The target is a bacterial helix-turn-helix transcriptional regulator.

Target sequence: MNKNENQKVEYFVISKVAQMTNLHPQTLRYYERMGILKPSRSLGNIRLYSKQDVERVRQIKALTQDMGVNLAGVEIILRLTEQIEDIQNRWEKEREKLRNRIKDLETRISKGGAILL

Starting nanobody sequence: EVQLLESGGGEVQPGGSLRLSCAASGFIVLLNFMSWYRQAPGKQREWVSIIKSSGATGYAESVKGRFTISRDNAKNTLYLQMSSLRAEDTAVYYCARPKDGVKFDIDDLDGFYWGQGTLVTVKP

Predicted starting complex, target first:
């Protein structure tokens, strides 16, 4: 009754994220101050990072440390990347709907006894 | 120029493991959808796995629980860790990235840049 056993919603505290990404916690706080990282907060005002937040940290690190992009550039790149993924996800969903509709129509034609060549 | 170079294929016993690599140039792997496909002899190329720019992953039903897609930011490289390999996993494995300006569709093979492939053979 009592414990939350939901493993699909996982959050990490700042020290764990720092360990996972090989960054100092101060760097993670800096990303938040600059507005490129927005972790949730618990009632006790503790930063809670989702899996998506951890992946975003990895992306920020790659762009800044490996490629020399400044944080203003990182924010723009990540925002555009997110918009592109959203568009691609919507297209994927629309194609699945169309495939299901085609399947339904094919079944209805078959039940009607007509053979279409 | 977009280039994809697969490696890590080879022969393996049933139940064995291999890790495939795809070294990418001309784009940033971490910011793109990346996919693995495979083509068994005499069959059409089929989707195996995807990792989206967000890090979200997907797998074909036939490989769920056995294959893991991942990427390494520092090396700009895509990976496929294959475990519990079976004879039906024998195929040439291809790394793929969607072309720019084309609607994304995992079934539209003309909509991707492809690598040359790496052969995986699971001995009977």
């Amino acid at each position: 009754m009592n414990k939350n056993e939901n493993q699909k919603v996982e959050y990490f505290v700042i020290s764990k994220v720092a360990q996972m990404t090989n960054l100092h916690p101060q760097t993670l706080r800096y990303y938040e101050r600059m507005g490129i990282l927005k972790p949730s907060r618990s009632l006790g005002n503790i930063r809670l990072y989702s899996k998506q937040d951890v992946e975003r940290v990895r992306q920020i690190k790659a762009l800044t440390q490996d490629m020399g992009v400044n944080l203003a550039g990182v924010e723009i790149i990540l925002r555009l990347t997110e918009q592109i993924e959203d568009i691609q996800n919507r297209w994927e969903k629309e194609r699945e709907k169309l495939r299901n509709r085609i399947k339904d129509l094919e079944t209805r034609i078959s039940k009607g006894g007509a053979i279409l060549l | 120029e977009v280039q994809l170079l697969e490696s890590g294929g080879g022969e393996v016993q049933p139940g064995g493991s291999l890790r495939l690599s795809c070294a990418a140039s001309g784009f940033i792997v971490l910011l793109n959808f990346m996919s693995w496909y495979r083509q068994a002899p005499g069959k059409q190329r089929e989707w195996v796995s995807i990792i989206k720019s967000s890090g979200a992953t997907g797998y074909a039903e036939s490989v769920k629980g056995r294959f893991t897609i991942s990427r390494d930011n520092a090396k700009n490289t895509l990976y496929l860790q294959m475990s519990s390999l079976r004879a039906e996993d024998t195929a040439v494995y291809y790394c793929a990235r969607p072309k720019d300006g084309v609607k994304f569709d995992i079934d539209d093979l003309d909509g991707f840049y492809w690598g040359q492939g790496t052969l995986v053979t699971v001995k009977p």

However plausible they look, all structures and binding effects described here are computed, not measured.

## Candidate 1

The substitutions are L to I at position 31 in CDR1, with S to K at 53 and S to Y at 54 in CDR2. For this binder, they are predicted to hinder binding severely.

In the starting design, binder L31 packs against target I77, while both serines hydrogen-bond to target E85. Larger side chains may crowd this spot, but the candidate has no reliable bound model to check. The starting design remains the parent, the best design so far.

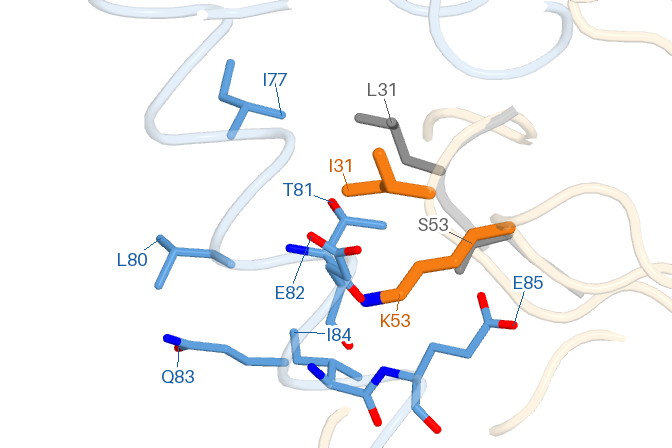
L to I at 31 and S to K at 53, overlaid on the parent's pose near target I77, T81 and E85, with old side chains gray, new ones orange and target residues blue. Throughout, dashed lines are the polar contacts of just the one model drawn; the description keeps to bonds found in a majority of the models.

## Candidate 2

For the binder carrying L to F at position 31, F to H at 33 in CDR1 and V to A at 102 in CDR3, predicted association is strongly disfavored relative to the parent.

The parent's F33 lies against target E85 and Q88, and its V102 grazes target W91. The smaller, more polar histidine may replace phenylalanine poorly, though the new contacts are uncertain and any of the substitutions could be responsible.

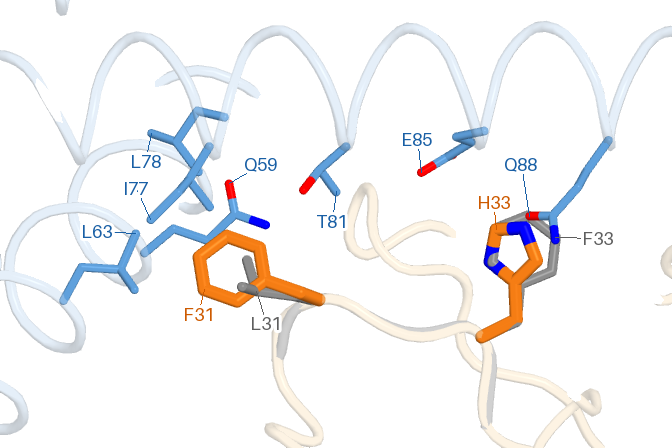
L to F at 31 and F to H at 33, overlaid on the parent's pose near target I77, E85 and Q88.

## Candidate 3

The predicted affinity conferred by G to Q at position 101 in CDR3 exceeds that of the parent.

Glycine makes no lasting contact, whereas glutamine brushes target I84 and Q88. Such light contact explains little on its own, and replacing flexible glycine may also steady the loop. This candidate becomes the parent.

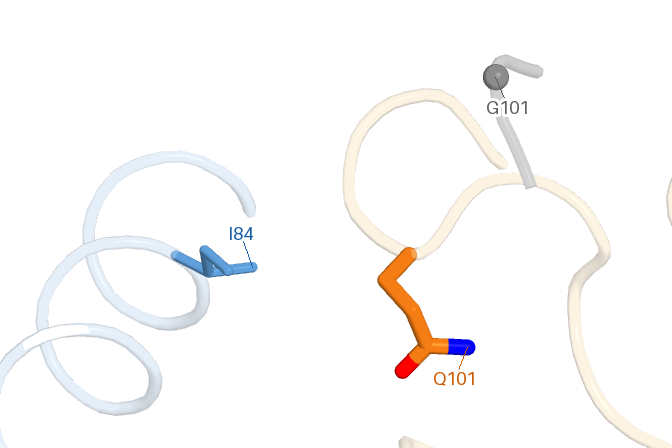
G to Q at 101 beside target I84, with the previous binder overlaid on the new pose.

## Candidate 4

As a result of S to R at position 53, computed affinity toward the target is reduced.

Arginine keeps the backbone hydrogen bond to target Q59 and trades serine's bond to target E85 for packing against T81 and I84. Despite their opposite charges, it forms no salt bridge with E85. The cost may come from holding an unpaired charge against a partly nonpolar patch.

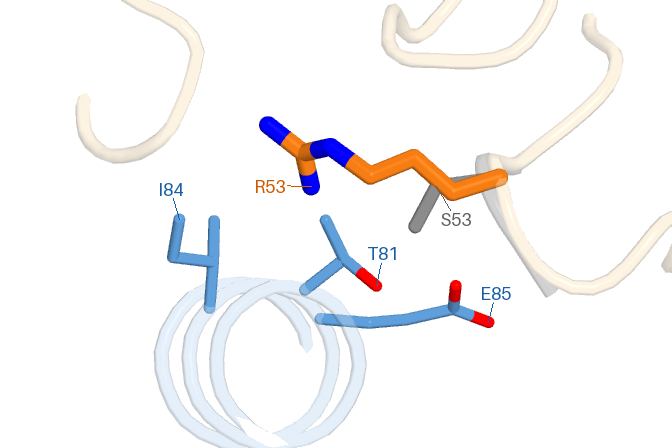
S to R at 53 beside target T81, I84 and E85.

## Candidate 5

Changing Q to M at position 101 seems to leave predicted affinity essentially intact.

Methionine rests against target I84, which glutamine only brushes, yet the closer contact brings no clear benefit. Having a side chain here may matter more than its polarity. The parent keeps Q101.

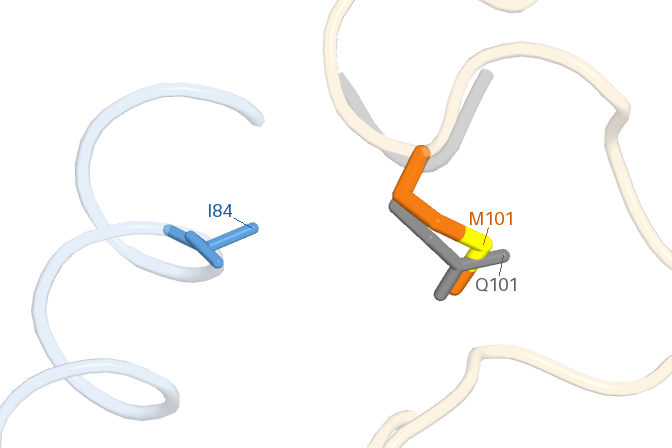
Q to M at 101 beside target I84.

## Candidate 6

When introduced together, S to R at position 53, Q to N at 101 and F to I at 104 in CDR3 greatly impair modelled binding.

The parent's F104 packs against target Q88. Arginine at 53 is already unfavorable alone, and removing the aromatic ring or shortening residue 101 may add to the penalty. Without a dependable pose, this remains conjecture.

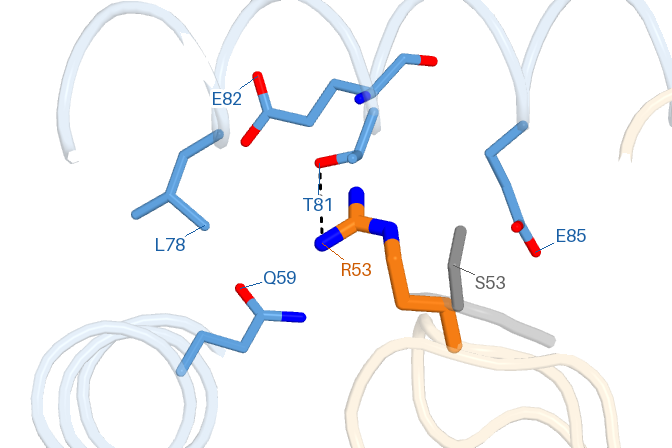
S to R at 53 near target Q59, T81 and E85.

## Candidate 7

Here K to Y at position 52 in CDR2 joins S to R at 53 and K to Y at 103 in CDR3. For this binder, the combination is expected to hinder binding.

Binder Y52 still lies against target E85 but lacks lysine's hydrogen bond to target N89, while Y103 preserves the packing against target W91. Binder R53 again reaches target T81 and I84. Since that arginine is unfavorable by itself, neither tyrosine is necessarily at fault.

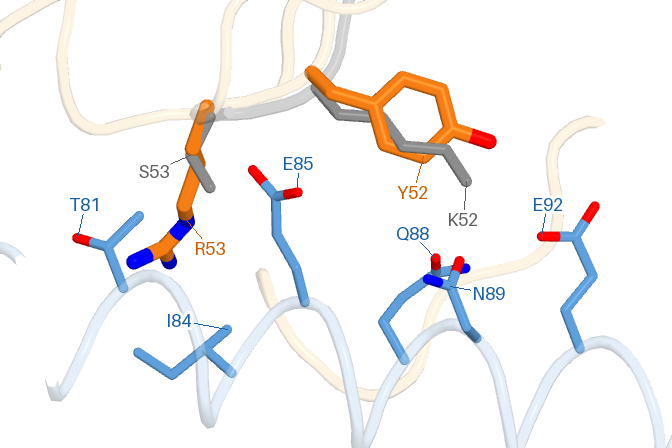
S to R at 53 and K to Y at 52 near target T81, I84, E85 and N89.

## Candidate 8

For the binder carrying I to E at position 28 in CDR1, F to P at 33 and S to D at 54, computed association is heavily disfavored relative to the parent.

The parent's I28 makes a nonpolar contact with target M67. The candidate cannot be placed with confidence, but it would put a charge there, remove the ring at 33, and set an acid at 54 beside acidic target E85. Each could contribute.

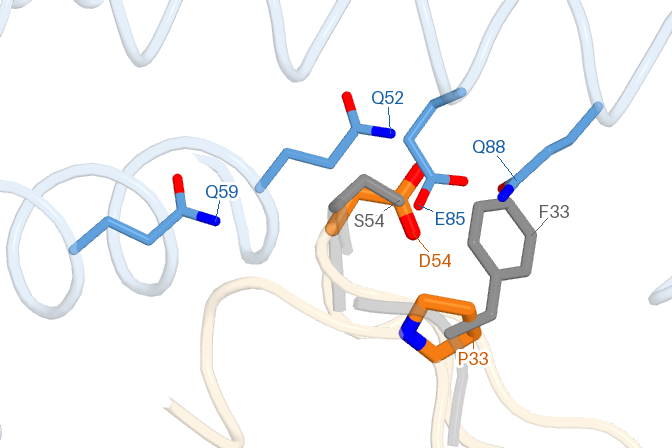
S to D at 54 and F to P at 33 near target Q59, E85 and Q88.

## Candidate 9

The modelled affinity conferred by F to E at position 33, V to L at 102 and F to W at 104 trails far behind that of the parent.

In the parent, V102 sits against target I87 and F104 against target Q88. No trustworthy pose emerges for the candidate. Glutamate at 33 may repel target E85, and the enlarged CDR3 side chains may fit poorly along the helix.

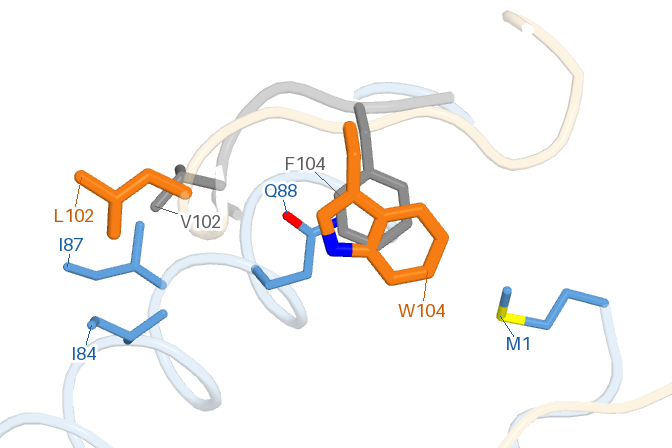
V to L at 102 and F to W at 104 near target I84, I87 and Q88.

## Candidate 10

As a result of I to T at position 28, A to S at 56 in CDR2 and D to G at 110 in CDR3, predicted affinity is neither appreciably gained nor lost.

Binder T28 retains only a glancing contact with target M67, S56 just reaches target E85, and residue 110 has no persistent contact in either form. These positions appear peripheral, although small effects could cancel. None of the substitutions is kept.

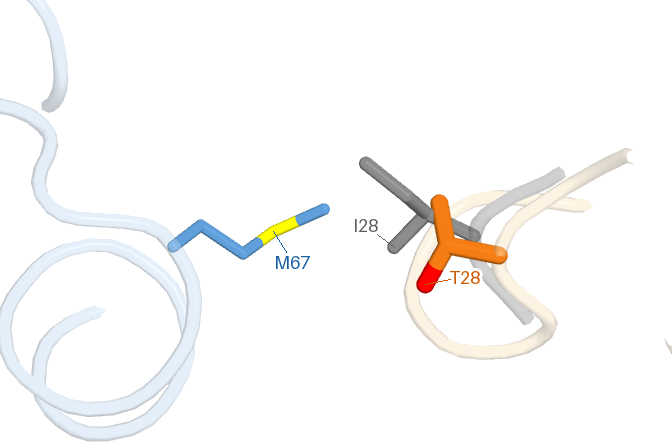
I to T at 28 beside target M67.

## Candidate 11

Combining L to I at position 30, L to D at 31 and F to Y at 33, all in CDR1, seems to diminish predicted affinity sharply.

The parent's L30 contacts target Q59 and L63, and its L31 contacts target I77. Aspartate would be costly to strip of water on this largely hydrophobic surface. The bound arrangement is uncertain, however, and the altered branching at 30 or the added hydroxyl at 33 may also matter.

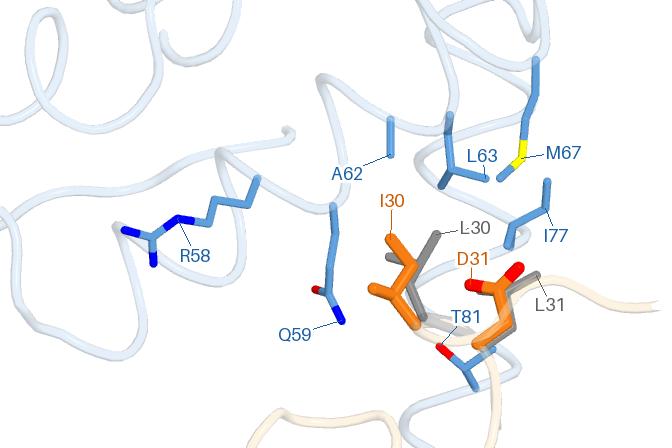
L to I at 30 and L to D at 31, overlaid on the parent's pose near target Q59, L63 and I77.

## Candidate 12

When introduced into this binder, I to R at position 28 has essentially no effect on modelled binding.

Like isoleucine, arginine packs against target M67, presumably through its hydrocarbon stem while its charge stays in water. Together with candidate 10, this suggests a tolerant position. The parent retains I28.

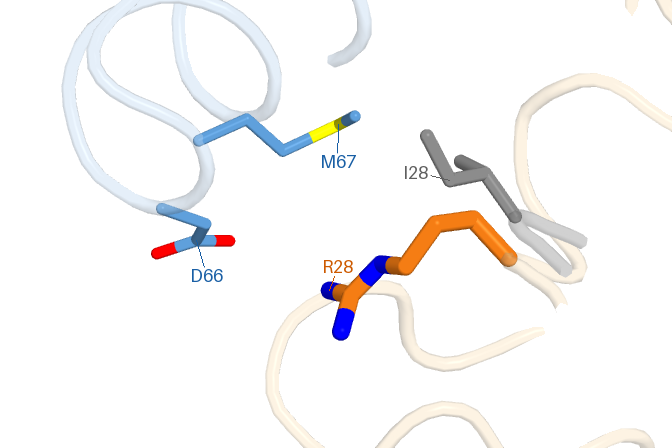
I to R at 28 beside target D66 and M67.

## Candidate 13

For this binder, S to D at position 53 is predicted to hinder binding greatly.

Serine hydrogen-bonds to target E85, whereas aspartate would confront it with a like charge. Repulsion is a reasonable inference, though no reliable pose supports it. Both charges are now unfavorable as single substitutions at 53, the negative one more so.

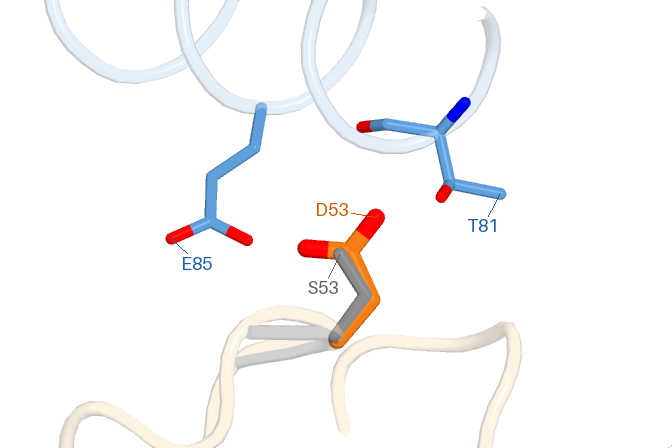
S to D at 53, overlaid on the parent's pose beside target T81 and E85.

## Candidate 14

For the binder carrying F to K at position 33, S to R at 54 and V to I at 102, expected association is much less favorable than for the parent.

Positive charges near target E85 might look complementary, but they replace the binder's packed F33 ring and small, hydrogen-bonded S54. Shape may count for more than charge here. The new contacts are unresolved, and a contribution from I102 cannot be excluded.

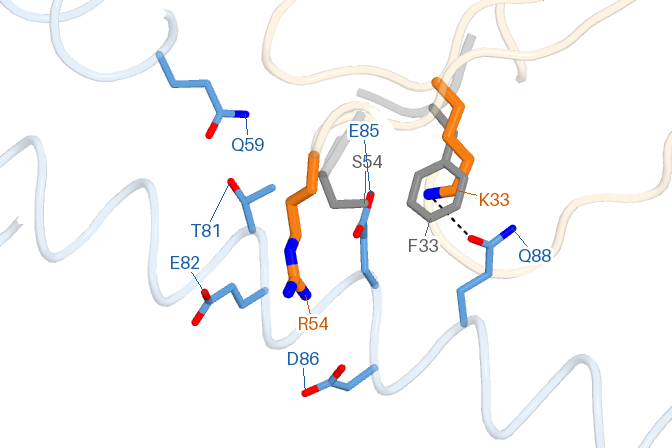
S to R at 54 and F to K at 33 near target E82, E85, D86 and Q88.

## Candidate 15

The predicted affinity conferred by S to L at position 53, G to N at 58 in CDR2 and K to P at 103 far exceeds that of the parent.

Binder L53 gives up serine's side-chain hydrogen bond but packs against target T81 and I84, with backbone hydrogen bonds to target Q59 and E85. Leucine thus covers the same patch as arginine without bringing a charge. Binder P103 stays against target W91 and may stiffen CDR3, while N58 makes no lasting contact.

Elsewhere in CDR3, V102 gains contact with target I84, F104 gains a backbone hydrogen bond to target Q88, and D105 settles against target W91 while losing a salt bridge to target R99. No substitution here is tested alone, so the credit belongs to the set, and all three are kept.

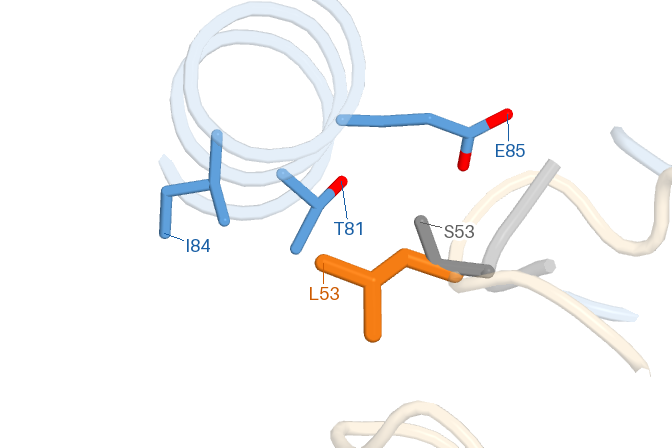
S to L at 53 beside target T81, I84 and E85.

## What the predictions favor

Candidate 15 is the best of the series, with predicted binding far above the starting design's and an interface modelled with moderate confidence. It differs from the start by L53, N58, Q101 and P103.

Final sequence: EVQLLESGGGEVQPGGSLRLSCAASGFIVLLNFMSWYRQAPGKQREWVSIIKLSGATNYAESVKGRFTISRDNAKNTLYLQMSSLRAEDTAVYYCARPKDQVPFDIDDLDGFYWGQGTLVTVKP

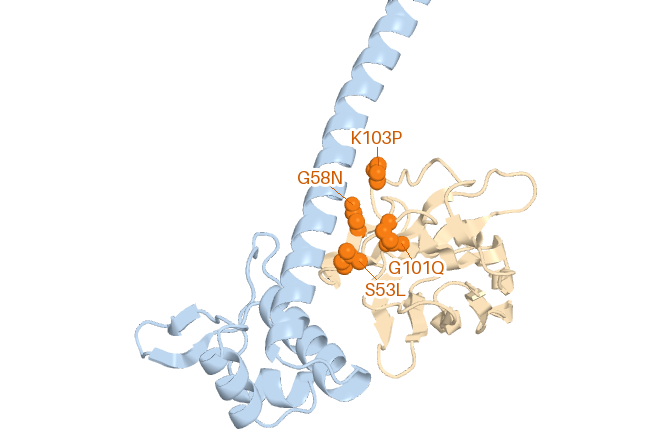
The final complex, with the target pale blue, the binder pale orange and side chains that differ from the start as orange spheres.

The predictions favor a binder that follows the target helix from T81 to R95. In CDR2, they favor uncharged leucine at 53 against target T81 and I84, at least alongside N58 and P103. Beside it, the best design keeps a small hydrogen-bonding serine at 54 for target E85, and lysine at 52 for target N89 and E92. In CDR1 it keeps aromatic F33 against target E85 and Q88, and hydrophobic L30 against target L63. Every candidate replacing F33 fares far worse, though always with other substitutions present.

In CDR3, the predictions favor glutamine or methionine over glycine at 101, followed by nonpolar V102, P103 and F104 along target I84, I87, Q88 and W91. Salt bridges flank this core, from binder D105 and D107 to target R95 and from framework R71 to target E55. Binder position 28 has some latitude.

The predictions argue most directly against a charge at binder position 53, especially aspartate. More tentatively, they disfavor losing F33, placing bulky or charged residues at 54, and putting an acid at 31.